# Shaping a minibinder against a bacterial helicase-related protein

The target is a bacterial helicase-related protein, possibly a single domain of it: MFQLRDYQQASVDAVLAHFRKSDDSAVLVLPTGAGKSIVIAELARLARHPILVLAHVKELVEQNHQKFKDYGFESGVYAAGLGLKQYQLPVTFASVQSLSRNLEAFSGYYSLLVIDECHRVSEDDDSQYQQIIQHLKQQNPQLKVLGLTATPYRLDRGWIYQYHYHGYVRGSDQAWFKKLYL

The starting design is a 74-residue minibinder: MRLDDFFDGALRAVDLGERLARRNGRVTVVFTGPFDDPDDPDEVLFSQFIFDFNPDGELFRFVPDLRRRRRRRR

Structure prediction before any mutation:
């Protein structure tokens, strides 16, 4: 289907609104199954130049590419030695390691760099992502960077929200959010 | 999904934003998702929360937008 659901459209609108007024990086968090591929495809349709989507490992690149194909969207995959013209498609998927291996020879003018599963990028791996970002910004100084993650709703640990309550230990209390937004 | 799960997701999004801001500088986190109306189990609503973080990890702006989705007639 090519029609966006209201929350998918709201996600696209928020990302675009953010980048109209700021060059600051943004992260889009969608629940599992919310149609991450549809949001990427719509951003690519609206972008002036192509989108590059990075994943940490080749398996994620292949999964993302296959998901795009399952929806009927066209996309490319960057792989060293293939000699394909995938760089000119609206969306190209690549692994960080494949790009980093020969980054100086890589050339592409992108509107948006998407970092898939950005919550899983370790401190050790972050430097590779930053090198790629700097390289791509040399080609297009207007490049925007968007992190993308599907966070499951279940908590693995109960401590994540305590920072938000300013050191007051009221327990793991969602009521603060509910008072503000309901 | 239930409304409580949506709020739990929002807290995870804030933790992620804090970590990324301290590592990579100023960041904006957009959290969006559907949830079941606690007052009408046949109704699906959605919300969008926008969080802005300073490089020290401080949340300095929070934009809530609770939206409702009307059930279609049949």
């Amino acid at each position: 289907m090519f029609q966006l659901r209201d929350y998918q459209q709201a996600s696209v609108d928020a990302v675009l609104a953010h980048f109209r007024k700021s060059d600051d990086s943004a992260v889009l968090v969608l629940p599992t199954g919310a149609g991450k591929s549809i949001v990427i495809a719509e951003l690519a349709r609206l972008a002036r130049h192509p989108i590059l989507v990075l994943a940490h490992v080749k398996e994620l690149v292949e999964q993302n590419h296959q998901k795009f194909k399952d929806y009927g969207f066209e996309s490319g995959v960057y792989a060293a030695g293939l000699g394909l013209k995938q760089y000119q498609l609206p969306v190209t998927f690549a692994s960080v390691q494949s790009l980093s291996r020969n980054l100086e020879a890589f050339s592409g003018y992108y509107s948006l760099l998407v970092i898939d599963e950005c919550h899983r990028v370790s401190e050790d791996d972050d430097s590779q992502y930053q090198q790629i970002i700097q390289h791509l910004k040399q080609q297009n100084p207007q490049l925007k960077v968007l992190g993308l993650t599907a966070t499951p709703y279940r908590l693995d640990r109960g401590w994540i929200y305590q920072y938000h309550y300013h050191g007051y230990v009221r327990g793991s209390d969602q009521a603060w959010f509910k008072k503000l937004y309901l | 999904m239930r409304l409580d799960d949506f709020f739990d997701g929002a807290l995870r999004a804030v933790d992620l934003g804090e970590r990324l801001a301290r590592r990579n500088g100023r960041v904006t986190v957009v959290f969006t998702g559907p949830f079941d109306d606690p007052d009408d189990p046949d109704e699906v609503l959605f919300s969008q929360f926008i969080f802005d973080f300073n490089p020290d990890g401080e949340l300095f702006r929070f934009v809530p937008d609770l939206r409702r989705r009307r059930r279609r007639r049949r």

The binder's first strand pairs with the target's backbone at Ser25, Val27 and Val29. Its helix runs past the target's Leu155, His119 and Asp126, while its other strands meet target helices around Tyr7 and Tyr181. Nothing here is measured in a lab: structures and outcomes alike are computed predictions.

## The second strand and its neighbours

The binder's Arg12 rests against the target's Thr151 and Leu155, its Phe46 covers target Asp6, Tyr7 and Ala10, and its Glu58 has no steady partner. Does the R12Y, F46A, E58D mutant outperform the starting design?

No, it is predicted to underperform and is set aside. It has no reliable modelled position on the target, so any explanation is inference, but alanine would leave most of Phe46's patch uncovered.

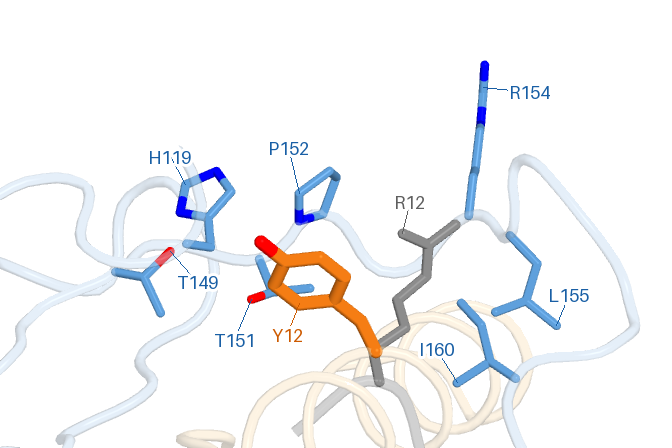
R12Y laid onto the earlier pose near target Thr151 and Leu155, with the old side chain gray, the new one orange and target residues blue. Each close-up shows one of several predicted models, with close polar atoms joined by dashes; the text goes by what most predictions agree on, which may be fewer bonds.

Alongside Phe46, the binder's Phe31 and Phe49 touch the target's Val29 and Tyr181, respectively. Are F31M, F46G and F49Y together a help, a hindrance or neither?

A hindrance, by prediction, with no clear bound arrangement, so they are dropped. Glycine removes the ring at position 46 and tends to destabilize strands, though the other mutations may contribute.

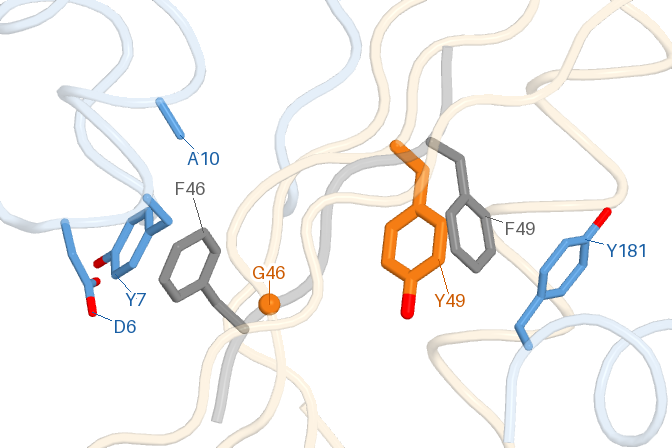
F46G and F49Y laid onto the earlier pose, with target Asp6, Tyr7, Ala10 and Tyr181.

The binder's Asp4 makes no lasting contact, and its Leu20 only grazes target Val27 and Cys118. What's the verdict on D4Q and L20F plus F46Y, which adds a hydroxyl to the ring beside target Tyr7?

Unfavourable: predicted binding weakens, the placement is uncertain, and the starting design stays. The hydroxyl may suit that patch poorly, or the larger residue at binder position 20 may crowd the interface.

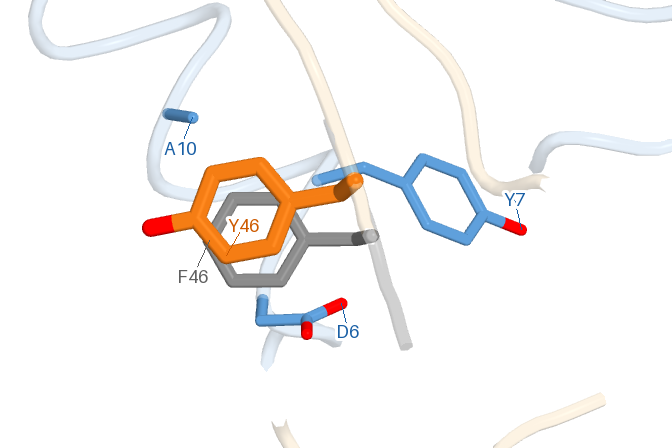
F46Y beside target Asp6, Tyr7 and Ala10.

## Along the helix and the loop beyond

The binder's Leu11 lies against target Tyr161 and Phe177, and its Arg12 against Thr151 and Leu155. Can we make L11P and R12K without worrying about losing binding?

No, binding is expected to drop, and neither is kept. No convincing complex emerges. Proline is the likelier culprit, since it cannot donate the backbone hydrogen bond a helix needs.

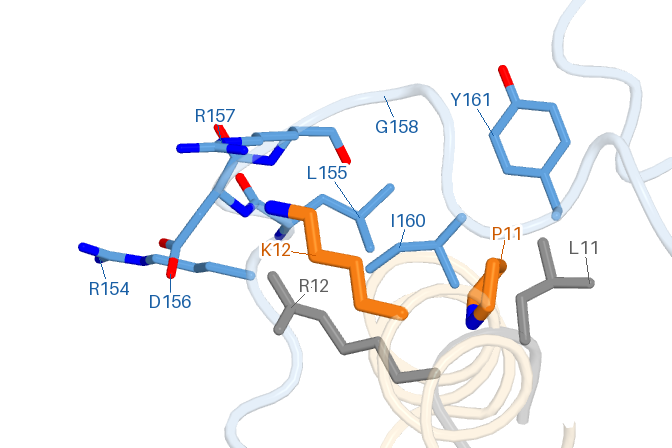
L11P and R12K laid onto the earlier pose, near target Leu155 and Tyr161.

In the loop after the helix, the binder's Arg26 forms a salt bridge with target Asp24, while its Glu18 and Arg22 have no regular partners. What do E18V, R22K and R26L do to affinity?

They reduce predicted affinity, leave the pose unresolved and are discarded. Leucine cannot keep the salt bridge, and valine is a poor helix former, so either could be responsible.

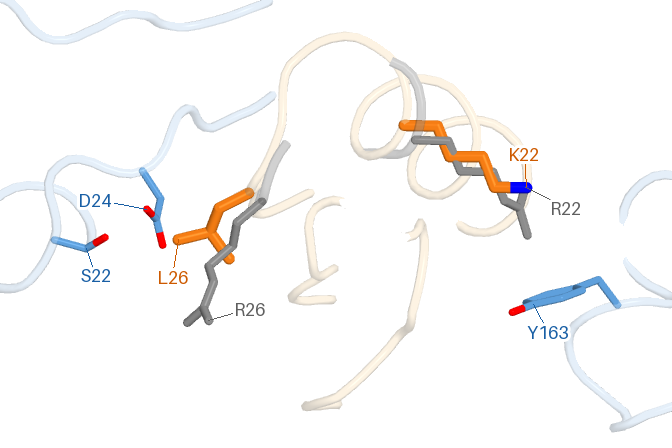
R26L and R22K laid onto the earlier pose, with target Ser22, Asp24 and Tyr163.

The binder's Leu16 meets target His119, and its third-strand Pro64 meets target Tyr181. Does the L16S, P64K mutant outperform the best design so far?

No, it underperforms in the prediction and is not kept. There is no dependable pose to inspect, but putting polar side chains at two nonpolar contacts plausibly loosens both.

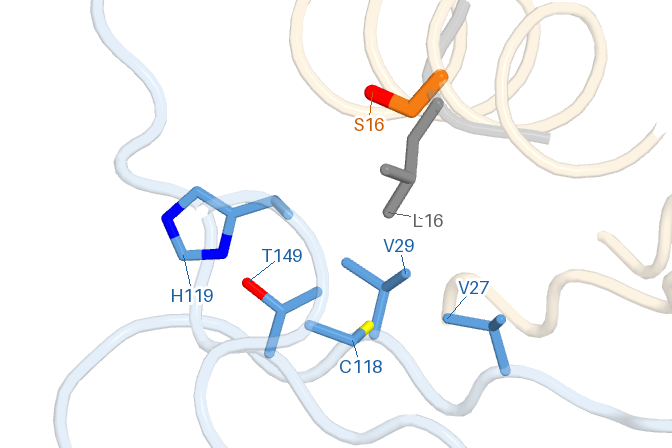
L16S laid onto the earlier pose, near target Val29, Cys118 and His119.

The binder's Arg23 hydrogen-bonds to the backbone of target Val121, touches Glu123 and forms a salt bridge with Asp126. Its Phe62 sits against target Phe177 and Tyr181, while its Asp4 is free. Do D4R, R23M and F62L help, hinder or do neither?

They hinder predicted binding, with no settled placement, and are dropped. Methionine offers neither arginine's charge nor its hydrogen bonds, and leucine may cover the aromatic patch less well.

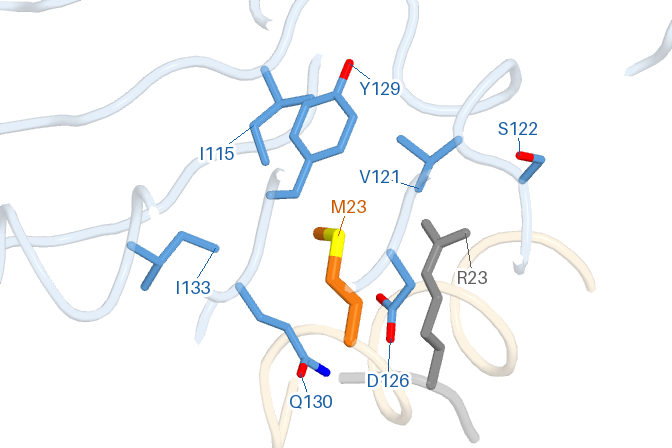
R23M among target Val121, Ser122 and Asp126.

The binder's Asp8 touches target Leu155, its Phe31 touches target Val29, and its Asp4 remains unpartnered. What's the verdict on D4T, D8T and F31L?

Unfavourable, with weaker computed binding and no trustworthy pose, so the starting design stands. Two branched threonines may strain the helix, and leucine gives up an aromatic ring.

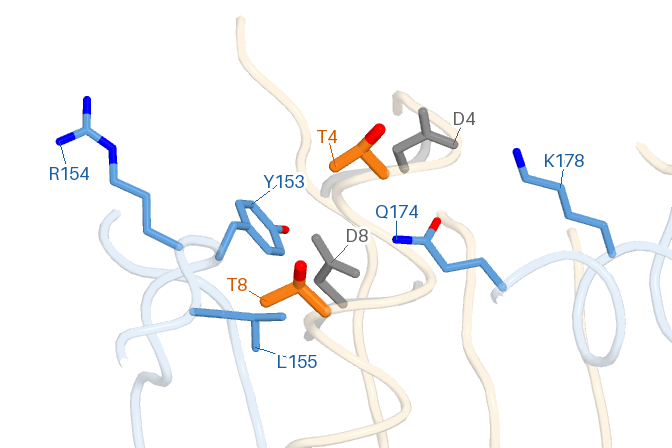
D8T and D4T laid onto the earlier pose, near target Tyr153, Arg154 and Leu155.

## The helix's early turns and the sheet

Back at the binder's Leu11, on target Tyr161 and Phe177, and its Arg12, on Thr151 and Leu155, can we make L11D and R12A without losing binding?

Yes, binding is predicted to improve, and this becomes the best design so far. The binder shifts. Its Asp11 hydrogen-bonds to target Tyr168 and the backbone of Gly171 and leans on Arg170, while its Ala12 just brushes target Thr151 and Tyr153. Binder Leu3 gains target Phe177 and Lys178, although binder Phe49 leaves Tyr181. The new polar contacts may drive the gain, as may removing arginine, but the two are not tested separately.

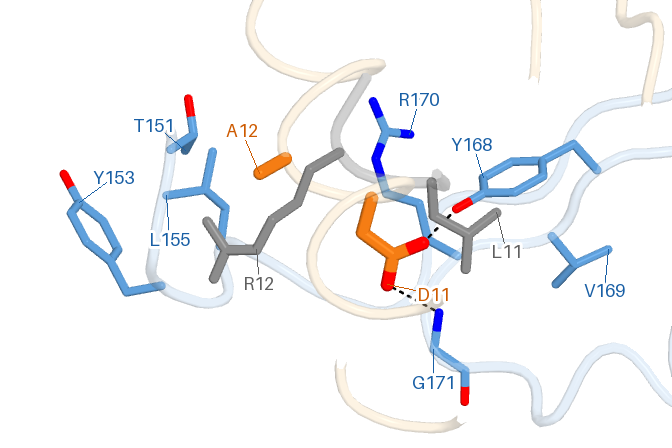
L11D and R12A with target Thr151, Tyr168, Arg170 and Gly171.

The binder's Asp8 now skims target Arg154, and its Phe31 still meets target Val29. What do D8F and F31Y do to affinity?

They sharply reduce it in the prediction, leaving no credible pose, and the pair is set aside. One possibility is that a bulky ring at position 8 keeps the helix from seating.

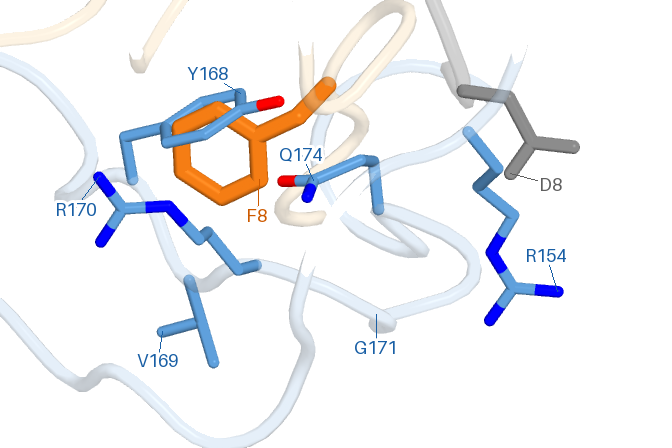
D8F laid onto the earlier pose, near target Arg154, Tyr168 and Arg170.

The binder's Phe46 still covers target Asp6, Tyr7 and Ala10, and now has a backbone hydrogen bond to Tyr181. Its Leu59 hardly reaches target Tyr168. Does the F46V, L59M mutant outperform the best design so far?

No, it is predicted to fall far short, cannot be placed reliably and is discarded. Valine suits strands, so lost aromatic packing seems likelier than a disrupted backbone. That fits the losses with alanine and glycine here.

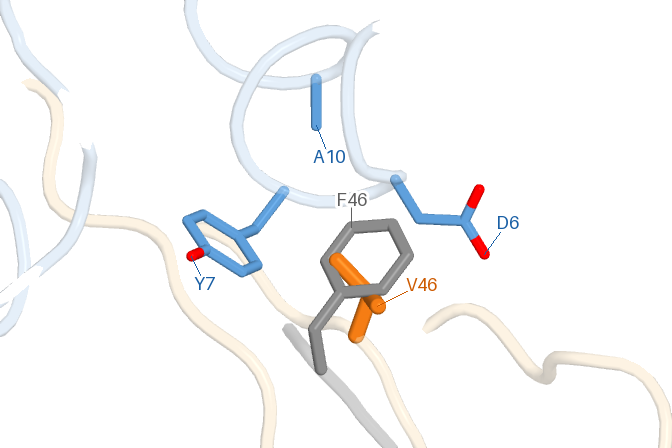
F46V beside target Asp6, Tyr7 and Ala10.

The binder's Phe35 nestles against target Phe177 and Tyr181, while its Asp8 only skims Arg154. Are D8A and F35Y a help, a hindrance or neither?

A large predicted help, and both are carried forward. Local contacts don't explain it: Ala8 still just grazes target Arg154, and Tyr35 has no steady partner. The binder moves, however, bringing its Asp4 onto target Tyr161 and its Phe7 onto Ile160 and Tyr161, while its Leu3 leaves Phe177 and Lys178. Small, helix-friendly alanine may allow a fit that threonine and phenylalanine do not, though F35Y could share the credit.

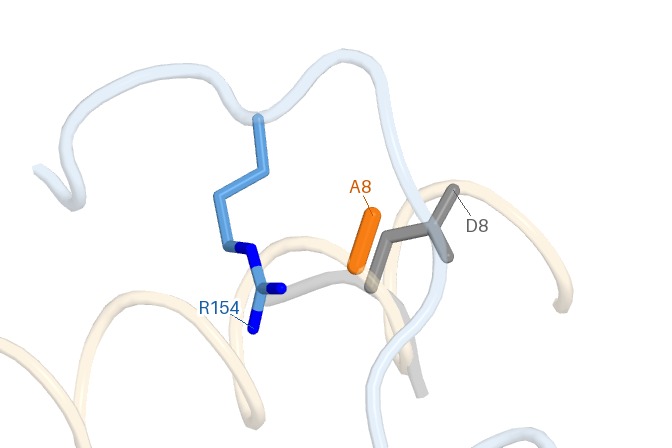
D8A beside target Arg154.

## The first strand and the binder's N-terminal end

The binder's Asp4 now pairs its charge with target Arg157 and touches Tyr161, while its Gly33 lightly contacts target Tyr7 and Pro31. What's the verdict on D4E with G33A?

Unfavourable, with weaker predicted binding, so this mutant is dropped. Ala33 reaches target Pro31, but Glu4 loses both partners. In the shifted pose, binder Phe7 leaves target Tyr161 and binder Ala10 leaves Ile160. The added methyl at position 33 may nudge the binder aside, with too little gained to offset the lost salt bridge.

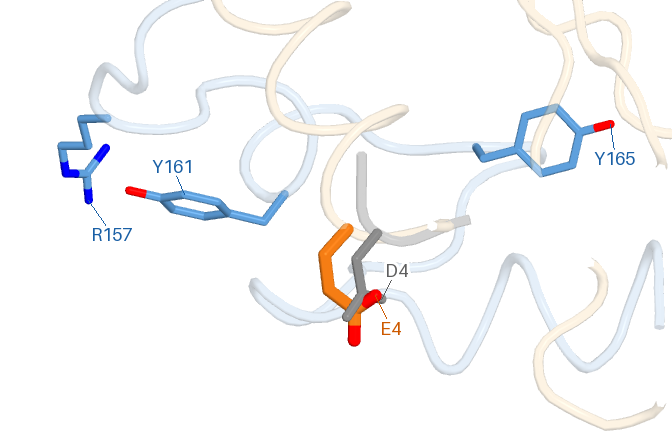
D4E with target Arg157, Tyr161 and Tyr165.

In the best design so far, binder Ala12 touches target Pro152 and Arg154, binder Phe31 meets Val29, and binder Asp4 retains Arg157 and Tyr161. Can we make D4E, A12W and F31Y without losing binding?

Yes, binding is expected to improve, and all three are kept. As the pose adjusts, Trp12 spreads across target Val29, His119, Thr149, Ala150, Thr151 and Pro152, and Tyr31 touches Thr151 as well as Val29. Glu4 has no steady contact, and binder Asp15 loses a salt bridge to target Arg154. Tryptophan's broad ring probably outweighs those losses, although it is not tested alone. D4E and F31Y also appear in losing mutants, so their company seems to matter.

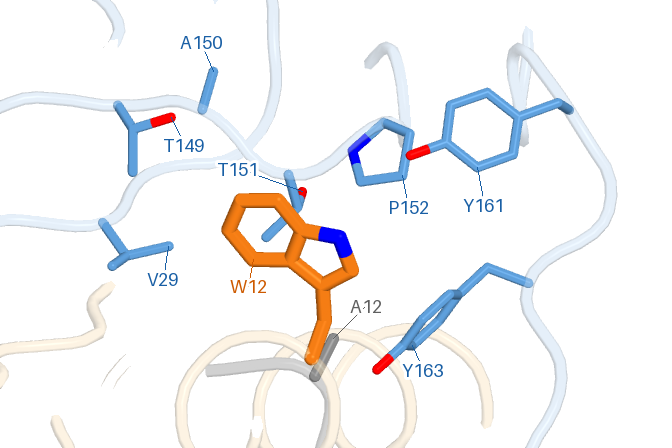
A12W, with the old binder laid onto the new pose, near target Val29, Thr149, Thr151 and Pro152.

The binder's Pro34 rests on target Tyr7 and Pro31, its Leu3 grazes target Leu182, and its Phe51 makes no lasting contact. What do L3V, P34R and F51V do to affinity?

They greatly reduce predicted affinity and are not kept. Arg34 retains only target Tyr7, and neither valine engages the target. The binder shifts, pulling its Phe7 off target Phe177 and breaking its Arg19 hydrogen bond to the backbone of target His119. Losing proline's compact shape, or any internal support from Phe51, could be the cause.

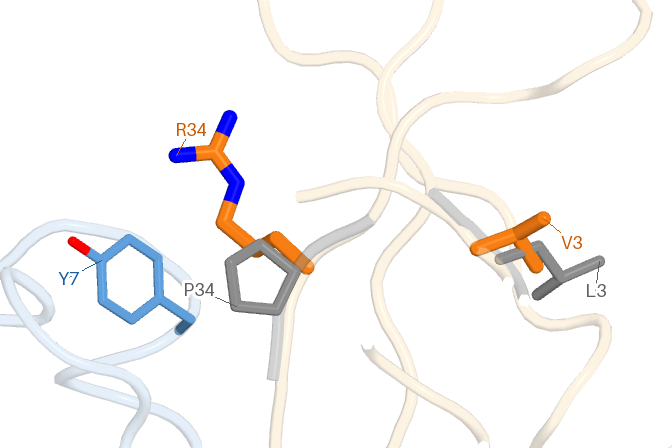
L3V and P34R, with the old binder laid onto the new pose and target Tyr7 drawn.

## The interface as a whole

The best design overall carries D4E, D8A, L11D, R12W, F31Y and F35Y, and is predicted to bind far better than the start, with a confidently modelled interface: MRLEDFFAGADWAVDLGERLARRNGRVTVVYTGPYDDPDDPDEVLFSQFIFDFNPDGELFRFVPDLRRRRRRRR

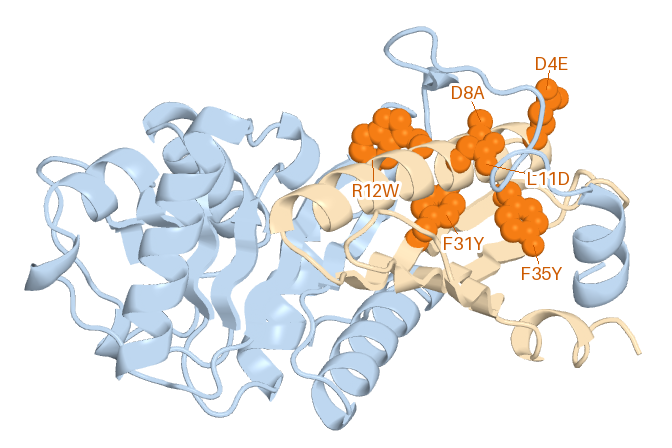
The final complex, with the target pale blue, the binder pale orange and side chains that differ from the start as orange spheres.

The predictions favour a binder whose Thr28, Val30 and Thr32 pair with the target's backbone, with aromatic packing on either side. Binder Trp12 covers the target surface between Val29 and Pro152, and binder Phe46 covers the helix around Tyr7. Binder Phe7, Phe49, Phe62 and Pro64 supply nonpolar surfaces for target Trp176, Phe177 and Tyr181.

On the binder's helix, they favour a small residue at 8, aspartate at 11 against target Tyr168, leucine at 16 against His119, and arginine at 23 to pair with Asp126. They disfavour proline within the helix, bulk at 8, and long charged replacements for binder Pro34 or Pro64, although each lesson comes from mutations made in groups. The most consistent warning is to leave binder Phe46 alone: every mutant that replaces it, even with tyrosine, is predicted to bind less well.